# Substitutions in a minibinder against a bacterial phosphohydrolase

This site on a bacterial phosphohydrolase posed a mixed chemical problem. Small aliphatic side chains and prolines lay beside loops carrying charges and free backbone groups, so a binder had to cover nonpolar surface while replacing the water it displaced from polar atoms.

Target sequence: MKTPIKNNQQLPWYALWCIQAHGNQKYGRKPYSVHLAAVAKLAVRFGFTDELIIMVCWLHDVLEDCPNESVATLLAAGFPPEAVAAAYALKDEDGATRDEKKAKTLPKIAANRVAVIVKLCDRLANVIMSRRNNQKKYNQYQHEQVAFKAALYHANDLELQPMWQRLEQLLAA

Starting binder, 65 residues: MYYEYTDEDLKFIAAARIVEAQLAKEGFSPGNYTSEEFQIFKDKLKEYLEKNNIEIPERFKLLFQ

Predicted structure:
Amino acid sequence: MKTPIKNNQQLPWYALWCIQAHGNQKYGRKPYSVHLAAVAKLAVRFGFTDELIIMVCWLHDVLEDCPNESVATLLAAGFPPEAVAAAYALKDEDGATRDEKKAKTLPKIAANRVAVIVKLCDRLANVIMSRRNNQKKYNQYQHEQVAFKAALYHANDLELQPMWQRLEQLLAA
Amino acid sequence: MYYEYTDEDLKFIAAARIVEAQLAKEGFSPGNYTSEEFQIFKDKLKEYLEKNNIEIPERFKLLFQ
Repeated sequence: MKTPIKNNQQLPWYALWCIQAHGNQKYGRKPYSVHLAAVAKLAVRFGFTDELIIMVCWLHDVLEDCPNESVATLLAAGFPPEAVAAAYALKDEDGATRDEKKAKTLPKIAANRVAVIVKLCDRLANVIMSRRNNQKKYNQYQHEQVAFKAALYHANDLELQPMWQRLEQLLAA
Repeated sequence: MYYEYTDEDLKFIAAARIVEAQLAKEGFSPGNYTSEEFQIFKDKLKEYLEKNNIEIPERFKLLFQ
């Protein structure tokens, strides 16, 4: 065990693990970890501080982007099965187009509340970034919003309403 | 890392890695299972666990729903 860092820059083990798993991958011109951290910060900002949720914010693209990782390797690394199930739910299904992939993936996400929370945070982070830096991607999210909401919105889950309201606001511009 | 896992948990995880390796020889990508491939993985894993008298630990049962 390394000596603990006493200031506020210490990251939890799962964040460090995910940073290493993504390696040199970029989000735009920045390390992918910048995106992962932004997703986790949005979760906290909207009141989702449960460690499982924060862990999945960091983990959410490992199965998509890290070809040496799998359900079994994530379990072996120490991720609890709830986190691994949510990460699997978040992984895209196969399809010829983005729309086809999403049509198959969104029902998986909808069945796992942790995955829904993390997906909303991920979408919010991507919309915020694209609104400033990538008009084509922003327009794509605007076009996707009706289907995205139809798949993931749960009228009975009042805790998620502030995130849905913020997402609608950002996409109305 | 392993501080939260019992011996039964570790046996299960080792079994899952073996089945992933077996399916990889058949052309499956362990990090990139479709829902259909994931169902095949789960079925094969249950088969392996049964043959080897390994029970699915309670904490991992959600992976099979």

Nothing was measured; all structures and binding effects were computed predictions.

In the starting model, the binder's first helix lay against target S70, A72, L75 and A76. The following loop and second helix reached target V71, Y88 and the loop from K91 to D94, while the third helix gathered around target P81.

## Trial 1: E to Q at position 20

With Q replacing E20, the predicted grip on the target loosened greatly. From the first helix, E20 had hydrogen-bonded to target S70 and the backbone of A72, whereas the variant had no reliable placement. Glutamine is nearly the same size, which suggested that the carboxylate itself mattered.

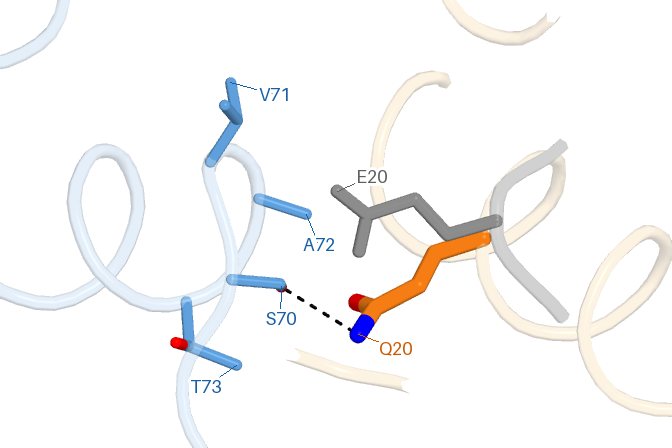
E to Q at position 20, with the old side chain gray, the new one orange, and target S70, V71, A72 and T73 blue. Each close-up shows one of several predicted models, with close polar atoms joined by dashes; a bond that most other predictions lack is treated as absent in the text.

## Trial 2: S to I at position 35

The modelled effect of S to I at position 35 on binding was favorable. Serine, in the second helix, had hydrogen-bonded to target E93 through both side chain and backbone. Isoleucine kept the backbone bond, added another to target Y88, and rested against target E93 and K108, probably using the nonpolar stems of these charged residues. This became the running best.

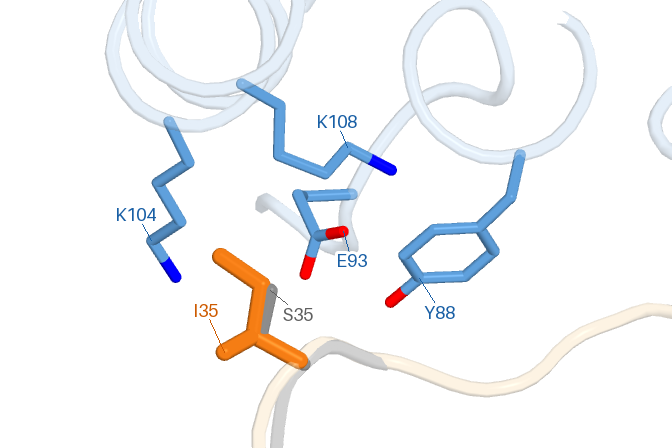
S to I at position 35, beside target Y88, E93, K104 and K108.

## Trial 3: F to L at position 38

Given L in place of F38, predicted binding dropped steeply. The ring, also in the second helix, had sat against target V71 and Y88. Leucine only grazed target L75 in a changed pose, so hydrophobicity alone seemed insufficient.

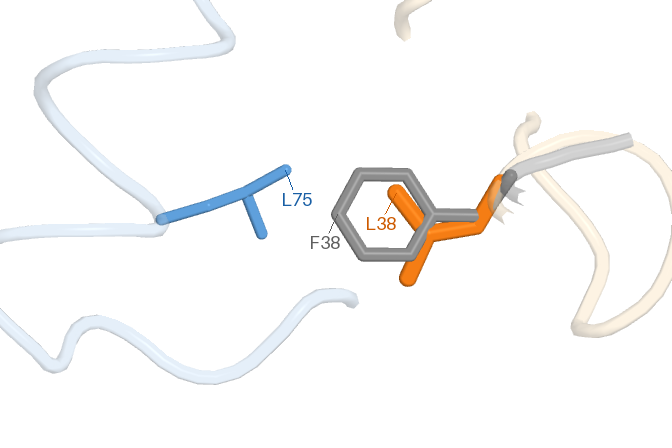
F to L at position 38 near target L75, with the old binder superposed on the new pose.

## Trial 4: F to W at position 60

When F60 became W, computed binding went far down. Phenylalanine had joined the third helix to target L75 and P81, but with tryptophan no dependable complex emerged. The indole may have been too large for that space.

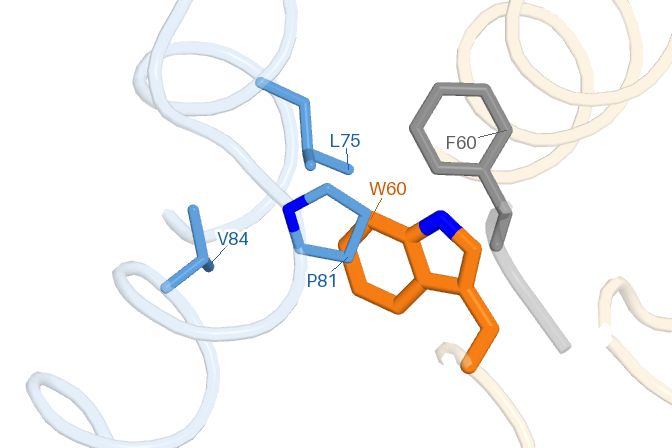
F to W at position 60, with target L75, P81 and V84.

## Trial 5: R to F at position 59

For the binder carrying R to F at position 59, predicted association was strongly disfavored relative to the running best. R59 had by then only brushed target P81, yet the variant could not be placed with confidence. So slight a contact did not explain the loss.

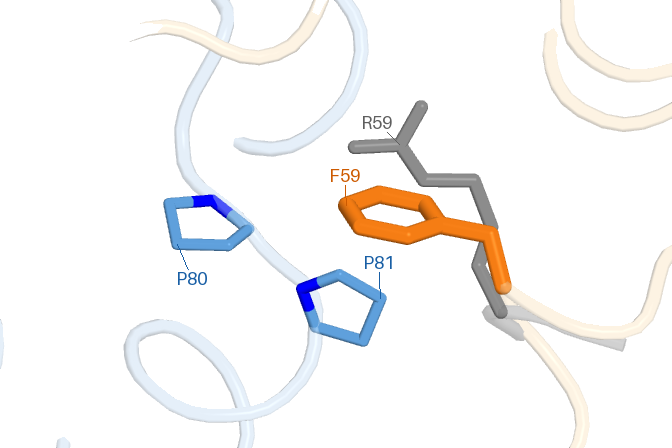
R to F at position 59, next to target P80 and P81.

## Trial 6: G to K at position 31

Changing G31 to K loosened the modelled grip severely. This loop glycine had lightly touched target L63, E69, S70 and K91, and the lysine variant found no convincing pose. A long cation might have been crowded there, or repelled by target K91.

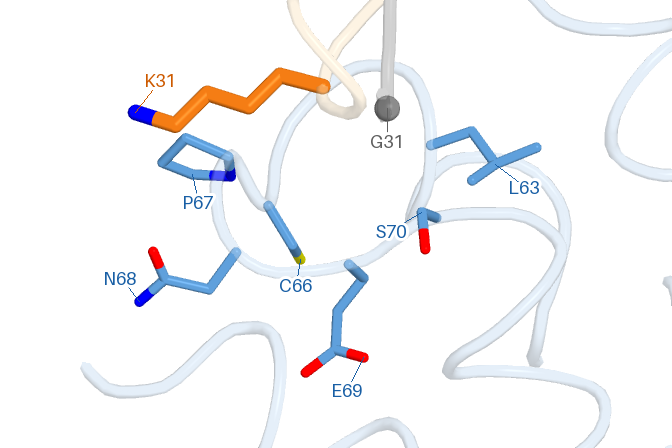
G to K at position 31, overlaid on the earlier pose near target L63 and C66 through S70.

## Trial 7: R to V at position 17 and G to D at position 31

Together, R to V at position 17 and G to D at position 31 were highly detrimental to predicted binding. R17 had leaned on target A72, whereas valine only skimmed target A72 and A76. D31 met target P67 and bonded through its backbone to target K91, but binder N32 lost its hold on that lysine, and binder Y33 lost its backbone bond to target Y88. New packing around target P81 did not compensate, and neither substitution could be blamed alone.

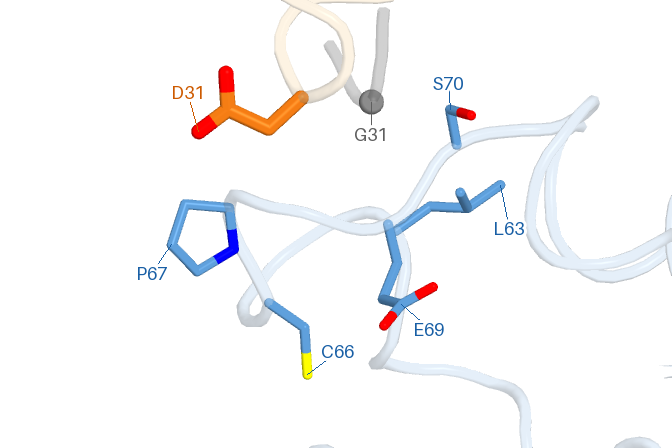
G to D at position 31, among target L63, C66, P67, E69 and S70.

## Trial 8: F to V at position 38

With V substituted for F38, expected binding fell sharply. The ring's packing against target V71 and Y88 gave way to an uncertain placement. Like leucine, valine presumably lacked the reach and flat face to span those residues.

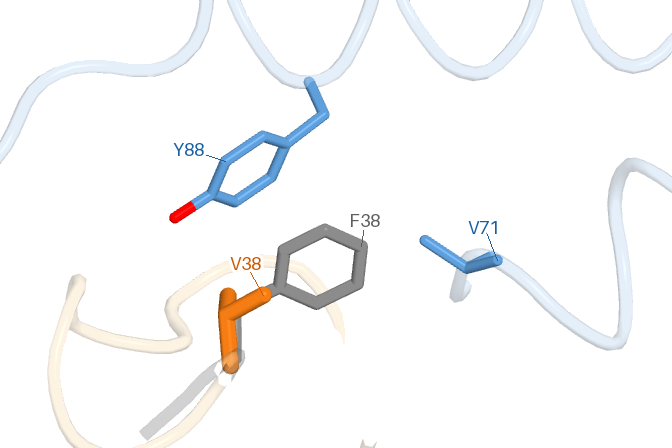
F to V at position 38, overlaid on the earlier pose beside target V71 and Y88.

## Trial 9: A to E at position 16 and F to L at position 38

Pairing A to E at position 16 with F to L at position 38 sent predicted binding down. Alanine had scarcely reached target A72; in a changed pose, E16 hydrogen-bonded to target S70 and the backbone of V71 and A72. L38 lost target Y88 and kept only a glancing contact with V71. The setback was smaller than with L38 alone, so the glutamate may have partly compensated.

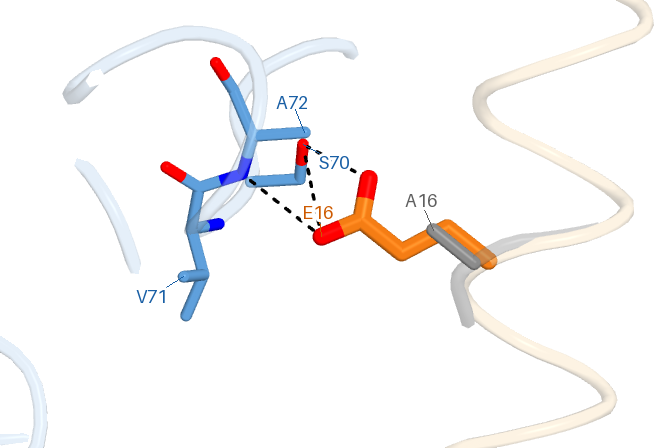
A to E at position 16 near target S70, V71 and A72, with the old binder superposed on the new pose.

## Trial 10: I to F at position 13 and N to V at position 32

With I to F at position 13 and N to V at position 32, modelled association was much less favored than for the running best. I13 had covered target L75 and A76, and N32 had hydrogen-bonded to target K91. No trustworthy pose remained, and crowding by the ring, loss of the amide, or both could have been responsible.

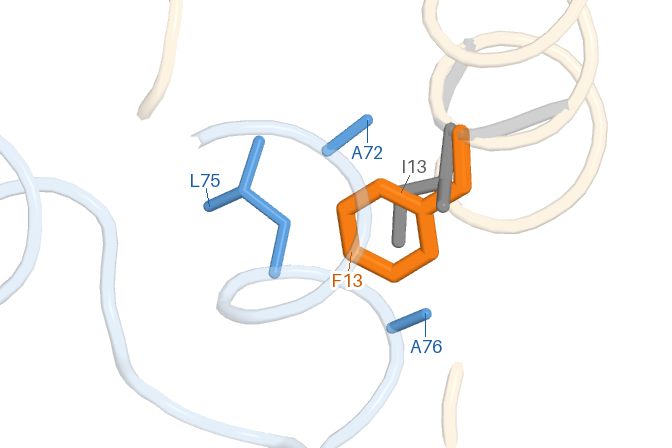
I to F at position 13, overlaid on the earlier pose with target A72, L75 and A76.

## Trial 11: E to Y at position 20

The computed grip slackened greatly when Y replaced E20. Glutamate's bonds to target S70 and A72 gave way to an unresolved pose. Taken with the glutamine result, this pointed to a need for negative charge at the start of that target helix, where backbone NH groups typically lack partners.

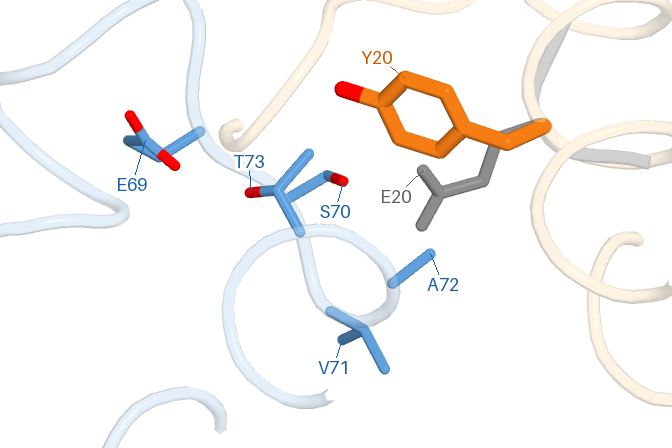
E to Y at position 20, overlaid on the earlier pose along target E69 through T73.

## Trial 12: F to K at position 60

The predicted effect of F to K at position 60 was very damaging. Without the ring against target L75 and P81, the binder had no well-defined position. Since both lysine and tryptophan fared badly, this patch appeared to select for shape as well as nonpolar character.

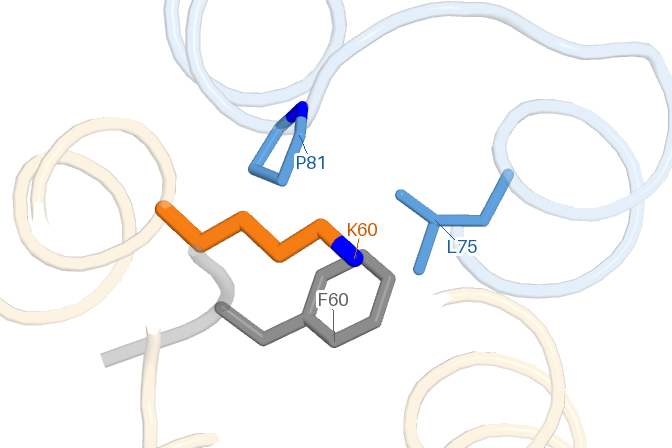
F to K at position 60, facing target L75 and P81.

## Trial 13: G to S at position 31

Given S in place of G31, predicted binding rose. Where glycine had made only marginal contacts, serine settled against target P67 and hydrogen-bonded to its backbone. A small hydroxyl donor plausibly fitted where lysine could not, and offered a bond that the aspartate side chain could not. S31 joined I35 in the running best.

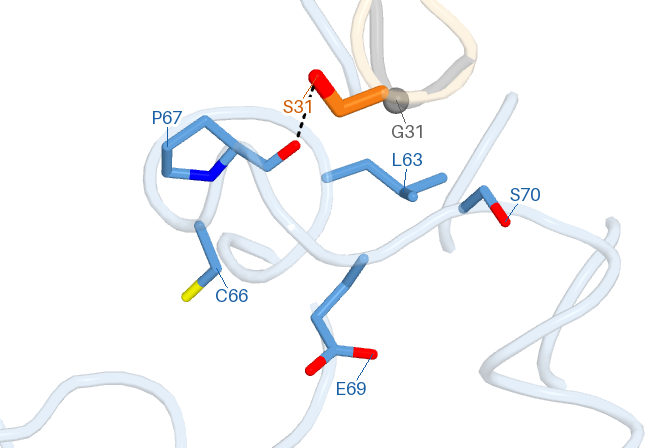
G to S at position 31, with target L63, C66, P67, E69 and S70.

## Trial 14: M to Q at position 1 and Y to M at position 5

With M to Q at position 1 and Y to M at position 5, computed binding went up. Q1, like M1, hardly engaged the target. Y5 had bonded to the backbone of target L75 and lain on G78, whereas M5 rested on target A76. Binder Y2 also gained packing against target E51, M55 and P80, so the benefit may have come from a resettled N-terminal loop. Neither substitution was tested alone, and both were carried forward.

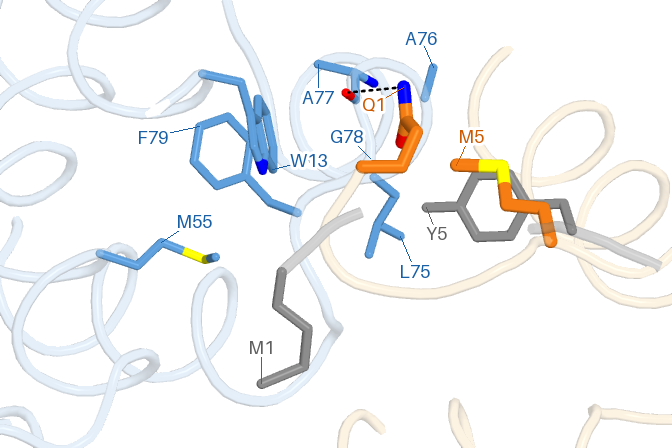
M to Q at position 1 and Y to M at position 5, with target W13, M55 and L75 through F79.

## Trial 15: R to Q at position 17 and F to N at position 38

For the binder combining R to Q at position 17 with F to N at position 38, predicted association was heavily disfavored. R17 had contacted target A72, and F38 target V71 and Y88, but the variant had no credible placement. Losing the ring was a likely cause given the earlier trials, although the two effects were not separated.

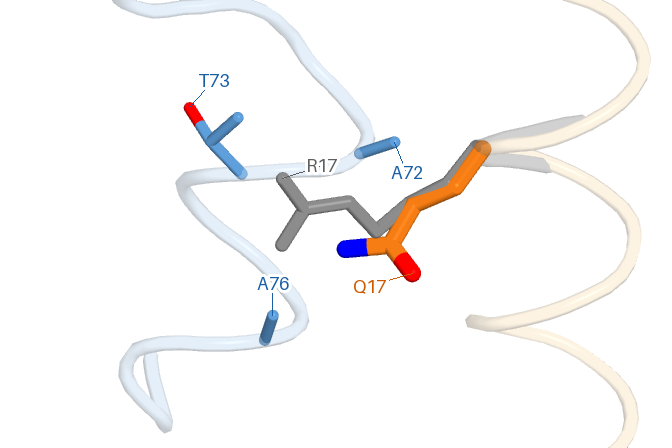
R to Q at position 17, overlaid on the earlier pose near target A72, T73 and A76.

## Trial 16: F to Y at position 38

With Y replacing F38, the predicted grip neither tightened nor loosened appreciably. Tyrosine covered target V71 and Y88 as phenylalanine had, and its hydroxyl made no hydrogen bond to the target. The shared ring seemed to be what counted, and the running best kept F38.

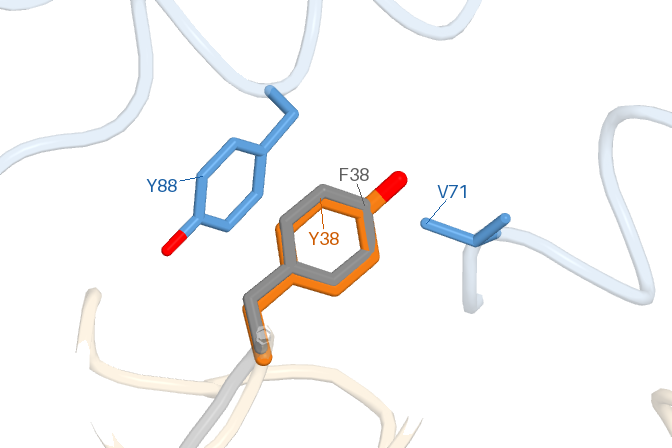
F to Y at position 38, against target V71 and Y88.

## The final design and what the target favored

The overall best came from trial 14 and carried Q1, M5, S31 and I35. It was predicted to bind far better than the start, with a confidently modelled interface. In that model, binder S31 still lay against target P67, though without the hydrogen bond.

Final sequence: QYYEMTDEDLKFIAAARIVEAQLAKEGFSPSNYTIEEFQIFKDKLKEYLEKNNIEIPERFKLLFQ

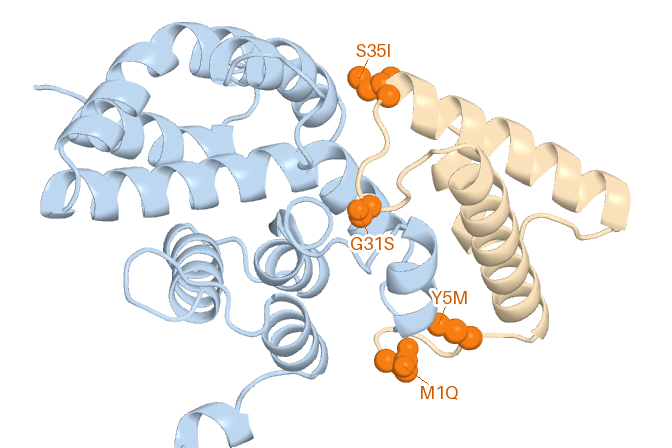
The final complex, with the target pale blue, the binder pale orange, and side chains that differ from the start as orange spheres.

The predictions favored a binder with glutamate at position 20 facing target S70 to A72, phenylalanine or tyrosine at 38 across target V71 and Y88, and phenylalanine at 60 against target L75 and P81. Around these anchors, they preferred a small polar serine at 31, an aliphatic isoleucine at 35, and Q1 with M5 as a pair. Binder I13, R17 and N32 looked worth keeping, though each was changed only alongside another residue. The predictions argued against neutral replacements at 20, nonaromatic side chains at 38, extra bulk or charge at 60, lysine at 31, and phenylalanine in place of R59.